# Redesigning a minibinder against bacterial translation initiation factor IF-3

Our target is bacterial translation initiation factor IF-3: MNHRTISKKFTRINEQIRFSPIRLLDEDGTMLGEMGNSEALALAKEKGLDLVEVSPNARPPICKILDYGQFKYQKAKEEQKQRKRQKKVDVKGIRISMRISGNDLDMKIKQAQKFLDKGHKVRIELVMRGREKAHGSLGYDLINKFAKSLGDDVKIEQRPKRERLGLGMVVCKKNN

We start from this minibinder: DEEKKEKKKLDKAMLNALIFEYAYAEDEYYPLVEDDDGGDPDNSEKIRELKDKLKELNEEMEEIIERLEQ

Modelled complex:
């Protein structure tokens, strides 16, 4: 999958900041007060740094003097760290068919419970084929019954919804 | 004086953390909005959560800024 580096759609820096006045933070976080955008840019350039709009929805907008390259690097580094933490809490897939036997159903329930006990979320996929797609209410009944069988300490994060192969649903442990 | 100086230092550190947290939420929010066709209720829910988070973060930053302007 090609992954573009996404620059902020409305992150304005330097000459892109046209609103005046702005509230300016120095590079160490000292509030320098309100001033015109041109004055703020001159201060940033005098320090060899950038003027960056850090809170565009404030009025006046809040800007900070900082090294934008370093800011982007630190942001990307922290995003990578957060993605690693998210991988520890994974979403595990459990597939069931409309014709699943009672013994196979019990096995799938135990497997889903094991994933939930480890702190993972479970994506339940009910696969519907051919004429089974015409009996959607039966599919909803089955997937909901499966979810209820996982225990009282389980909540629905995503209600059952139609997907390409049938129905999909996400459950997890209750947060406390 | 010493107490006021220490509170400003804590506010500056908190503001810096909020600036980064706002930037992270934006990076997650805007690609979802750009790719959203309106047909995925999970995507719509995530967009709403991020929009609310951005609003909340902005309000926190403004509160700290007001304290620093004193």

Every structure and binding outcome here is computed, not measured.

## Tyr24Val

We begin in the binder's first helix, where Tyr24 lies against Lys75 and Glu78 on a target helix. The predicted affinity conferred by Tyr24Val exceeds that of the starting design. Valine keeps those contacts and adds the target's Glu79. Nearby, the binder's Phe20 reaches Glu78, although its Ile19 slips off the target's Phe71. Perhaps a compact side chain lets the helices settle together more comfortably. This mutant becomes our parent sequence, the one to beat.

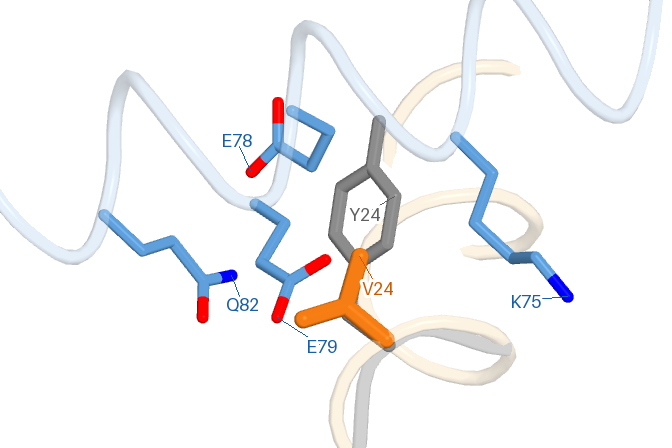
Tyr24Val, with the old binder laid onto the new pose, showing the old side chain in gray, the new one in orange and the target's Lys75, Glu78, Glu79 and Gln82 in blue. The close-ups each come from a single predicted structure, whose polar contacts are dashed; the text follows the consensus of the predictions, so the two can differ.

## Glu26Asn/Glu69Asp

The binder's Glu26, in the first helix, only grazes the target's Thr11 and Pro56. Its Glu69, in the second, forms a salt bridge with the target's Arg23 and rests on Met31. Predicted affinity for the Glu26Asn/Glu69Asp mutant stays about the same. Asp69 preserves both interactions, while Asn26 hydrogen bonds to the target's Ser7 and the backbone of Lys8. Elsewhere, gains and losses of packing may cancel. We keep the parent sequence.

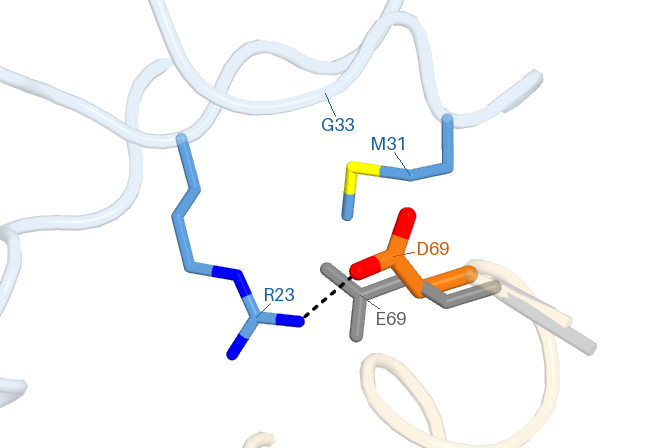
Glu69Asp beside the target's Arg23, Met31 and Gly33.

## Phe20Met/Lys55Asp

Now take the binder's Phe20, which sits against Phe71, Gln74, Lys75 and Glu78 of the target helix, and its Lys55, in the second helix, which has no lasting contact with the target. The predicted binding verdict for Phe20Met/Lys55Asp: improved. Methionine covers the same residues, Asp55 also stays clear of the target, and the binder's Ile19 returns to Phe71. A flexible, greasy side chain may fit better than a rigid ring, but the charge reversal could matter too, and we cannot divide the credit. Both substitutions join the parent sequence.

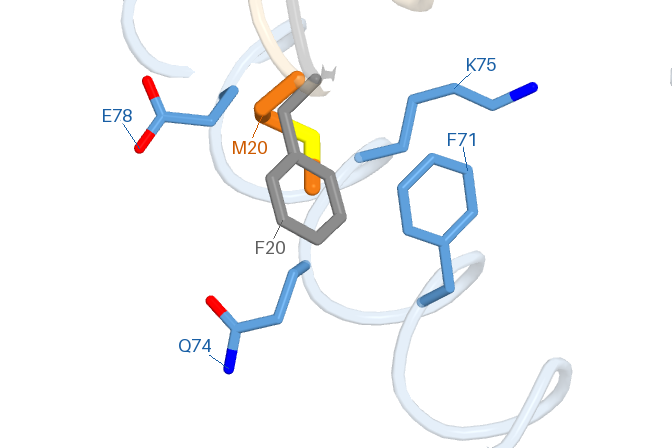
Phe20Met beside the target's Phe71, Gln74, Lys75 and Glu78.

## Glu69Lys

What if we reverse the charge on the binder's Glu69, which pairs with the target's Arg23 and leans on Met31? Against the parent sequence, the Glu69Lys mutant roughly ties on predicted affinity. The salt bridge is gone, and lysine merely brushes Met31. So that bridge seems to be worth little, possibly because water competes well for exposed charges. We stay with glutamate.

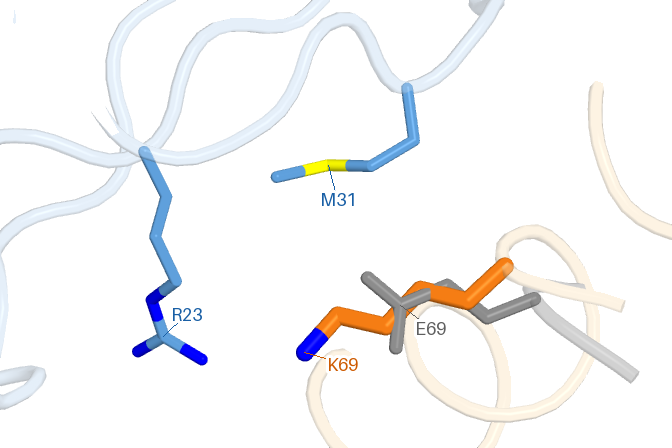
Glu69Lys beside the target's Arg23 and Met31.

## Ile65Ala

One turn back along the second helix, the binder's Ile65 presses on the target's Met31 and Ile62. What Ile65Ala does, basically, is boost predicted binding. Alanine itself hardly reaches those residues or Arg23, so look at its neighbors. The binder's Met61 now meets the target's Ser55, and its Asn58 gains contact with Asn57 and a hydrogen bond to the backbone of Ala58. Removing bulk probably lets this helix seat better against that target loop. Ala65 goes into the parent sequence.

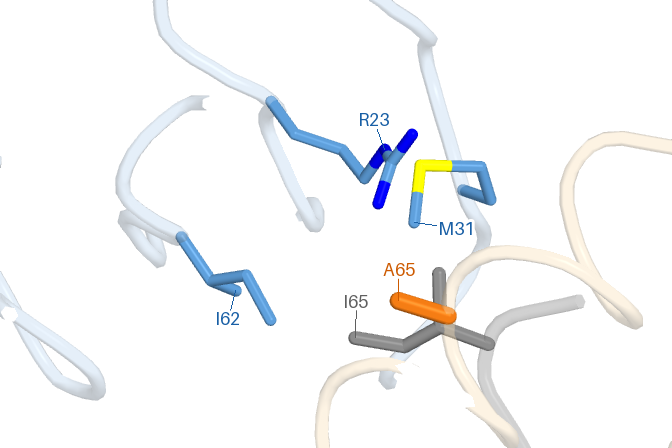
Ile65Ala beside the target's Arg23, Met31 and Ile62.

## Lys12Gln

Early in the first helix, the binder's Lys12 lies along Gly29 and Thr30 of a target loop and hydrogen bonds to Thr30. The predicted affinity conferred by Lys12Gln trails that of the parent sequence by a wide margin. No reliable bound structure emerges, so we have no new contacts to inspect. Glutamine can hydrogen bond too, which suggests that lysine's reach or positive charge matters here. Lysine stays.

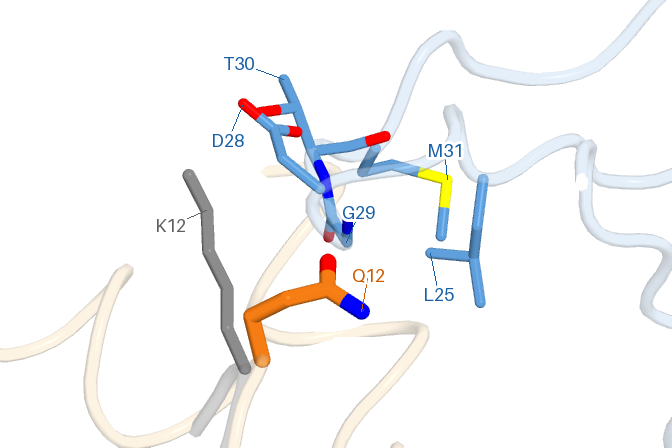
Lys12Gln, laid onto the earlier design's pose, near the target's Leu25, Asp28, Gly29, Thr30 and Met31.

## Glu69Ala

In the current parent sequence, Glu69 touches the target's Arg23, Met31 and Gly33. It forms the salt bridge with Arg23 and hydrogen bonds to the backbone of the target's Glu34, whose negative charge is also close. Predicted affinity for the Glu69Ala mutant is essentially unchanged. Alanine just skims Met31, but the binder's Glu66 takes over the bridge to Arg23. That handover, and the removal of a like charge, may offset the losses. We do not adopt it.

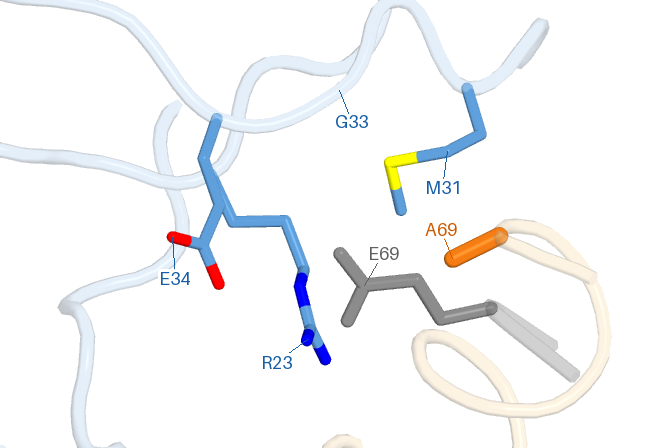
Glu69Ala beside the target's Arg23, Met31, Gly33 and Glu34.

## Tyr30Gln/Glu69Ala

Here the same substitution at Glu69, the partner of the target's Arg23, comes with one at the binder's Tyr30, a first-helix residue resting on Lys9 in a target loop. The predicted binding verdict for Tyr30Gln/Glu69Ala: steady. Gln30 finds no persistent partner, Ala69 scarcely meets Met31, and the binder's Glu66 again pairs with Arg23. Apparently neither original side chain is essential. The parent sequence stands.

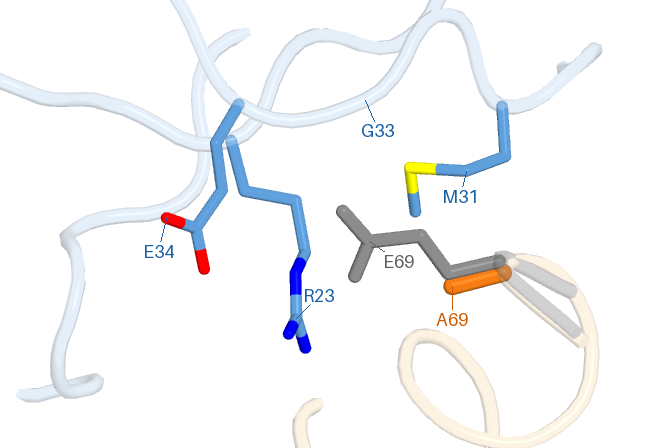
Glu69Ala in the double mutant, beside the target's Arg23, Met31, Gly33 and Glu34.

## Met20Ala

Back in the first helix, the binder's Met20 now nestles against the target's Phe71, Gln74 and Lys75. Against the parent sequence, the Met20Ala mutant loses heavily on predicted affinity. The complex can no longer be modelled with confidence. A methyl group presumably leaves bare the surface that methionine or phenylalanine covers. Notice that trimming to alanine helps at position 65 and is costly here. We keep methionine.

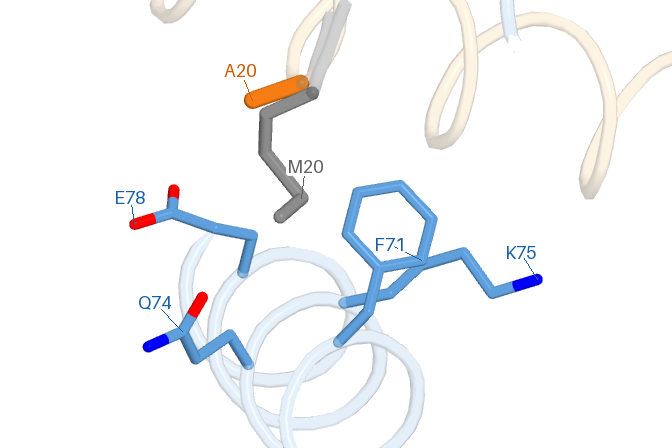
Met20Ala, laid onto the earlier design's pose, near the target's Phe71, Gln74, Lys75 and Glu78.

## Met20Arg/Glu34Arg

Next, arginine replaces both Met20, on that same patch around the target's Phe71, and the binder's Glu34, which lightly touches the target's Lys8. What Met20Arg/Glu34Arg does, basically, is reduce predicted binding. Arg20 holds on to Gln74 but loses Phe71 and Lys75, and Arg34 only grazes the target's Thr5. A charged group is plausibly a poor replacement for nonpolar packing, though Arg34 may share the blame. Neither is carried forward.

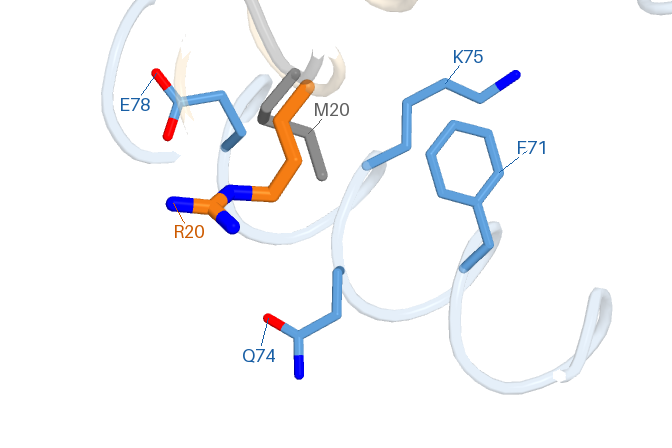
Met20Arg beside the target's Phe71, Gln74, Lys75 and Glu78.

## Asn58Glu

In the second helix, the binder's Asn58 touches the target's Asn57 and hydrogen bonds to Ser55 and the backbone of Ala58. The predicted affinity conferred by Asn58Glu falls far below that of the parent sequence, and the mutant has no dependable placement on the target. Asparagine both donates and accepts hydrogen bonds. Glutamate is longer, charged and only accepts them, so it probably cannot reproduce this fit. Asparagine remains.

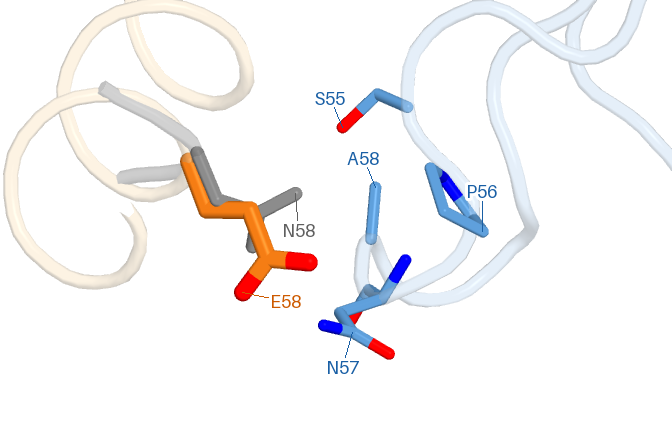
Asn58Glu, laid onto the earlier design's pose, near the target's Ser55, Pro56, Asn57 and Ala58.

## Tyr30Gln

Now we change only the binder's Tyr30, whose ring lies on the target's Lys9. Predicted affinity for the Tyr30Gln mutant stays roughly level. This time glutamine settles against the target's Lys8 and hydrogen bonds to its backbone. Since the double mutant ties without that contact, this position seems simply to contribute little. We leave the tyrosine in place.

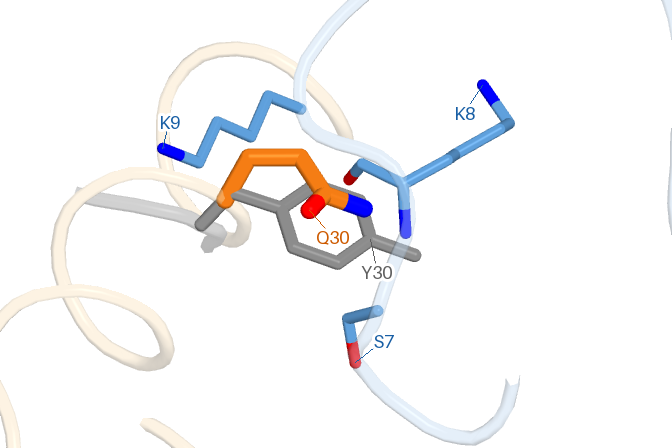
Tyr30Gln beside the target's Ser7, Lys8 and Lys9.

## Met20Asn

Consider a small amide in place of the binder's Met20, which covers the target's Phe71, Gln74 and Lys75. The predicted binding verdict for Met20Asn: worsened. Asparagine barely reaches Phe71 and gives up the rest, and the binder's Asp27 loses its packing against the target's Glu79. Together with the alanine and arginine results, this suggests the site needs both size and nonpolar character. Met20 stays.

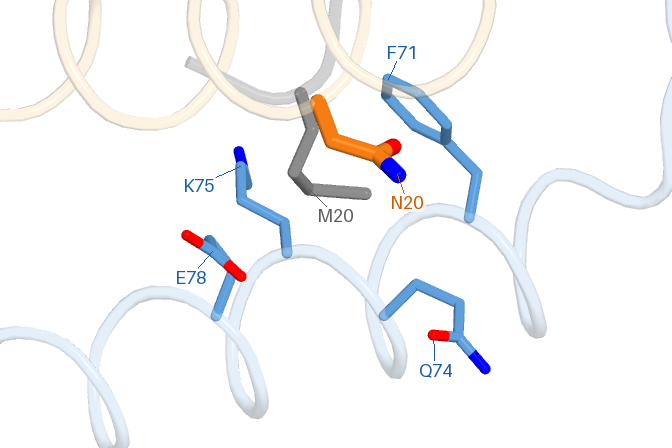
Met20Asn beside the target's Phe71, Gln74, Lys75 and Glu78.

## Tyr22Gly/Glu26Asp

These positions are a turn apart in the binder's first helix. Tyr22 rests on the target's Pro56, and Glu26 now forms a salt bridge with the target's Lys9. Against the parent sequence, the Tyr22Gly/Glu26Asp mutant loses badly on predicted affinity, with no trustworthy bound arrangement. Glycine removes the ring and tends to destabilize helices, while aspartate may be too short for the bridge. I suspect the glycine, since an earlier parent sequence tolerates Asn26, but this pair cannot settle it. We keep neither.

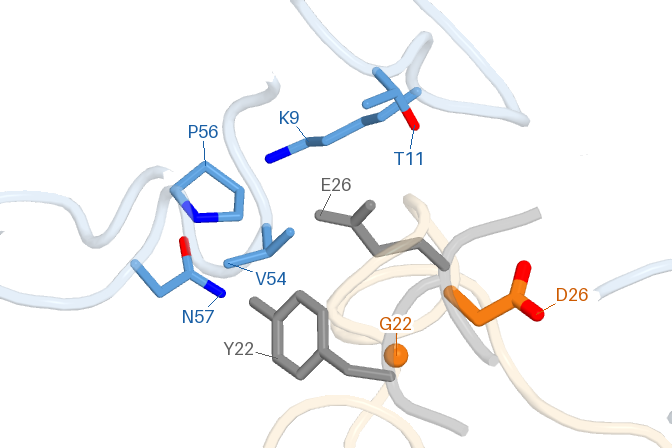
Tyr22Gly/Glu26Asp near the target's Lys9, Thr11, Val54, Pro56 and Asn57.

## Ile19Met/Glu28Pro

Also in the first helix, the binder's Ile19 fits against the target's Val54 and Phe71, while its Glu28 just brushes Gln82. What Ile19Met/Glu28Pro does, basically, is sharply reduce predicted binding. We get no credible model of the complex. Proline may disrupt the helix, methionine may fit poorly where branched isoleucine sits, or both. The parent sequence is unchanged.

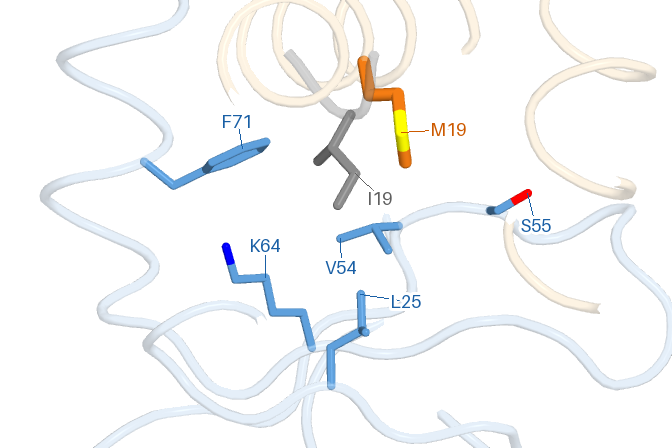
Ile19Met, laid onto the earlier design's pose, near the target's Leu25, Val54, Ser55, Lys64 and Phe71.

## What this target wants

The best design carries Phe20Met/Tyr24Val/Lys55Asp/Ile65Ala. It has a confidently modelled interface and is predicted to bind far better than the starting design.

Here is its sequence: DEEKKEKKKLDKAMLNALIMEYAVAEDEYYPLVEDDDGGDPDNSEKIRELKDKLDELNEEMEEIAERLEQ

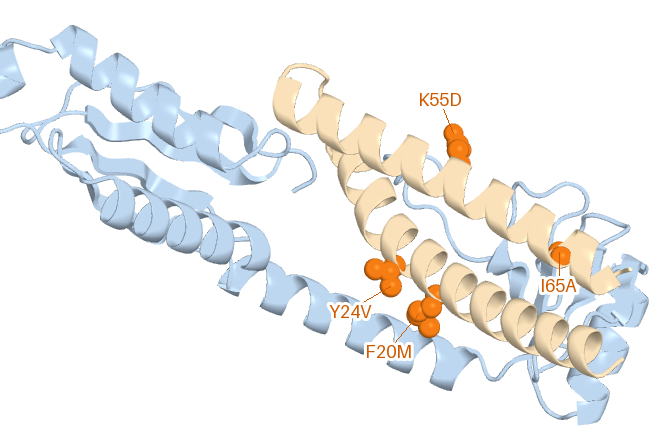
The whole final complex, with the target in pale blue, the binder in pale orange and the side chains that differ from the start as orange spheres.

Along the binder's first helix, the predictions favor a sizeable nonpolar side chain at position 20, against the target's Phe71, and lysine at 12, against the loop at Thr30. They also support keeping Ile19 on the target's Val54 and Phe71, and Tyr22 on Pro56, though both are changed only in double mutants. The binder's Leu15, Asn16, Ala23 and Asp27 contact the target too, but remain untested. On the second helix, the predictions favor asparagine at 58, hydrogen bonding to the target's Ser55 and Ala58.

Smaller side chains come out ahead in two places: valine over tyrosine at binder position 24, and alanine over isoleucine at 65. Positions 30 and 69 tolerate every replacement tried, even when a salt bridge disappears.

The predictions argue against small or polar residues at 20, glutamine at 12 and glutamate at 58. Less certainly, they also caution against putting glycine or proline into the first helix, which carries much of this interface.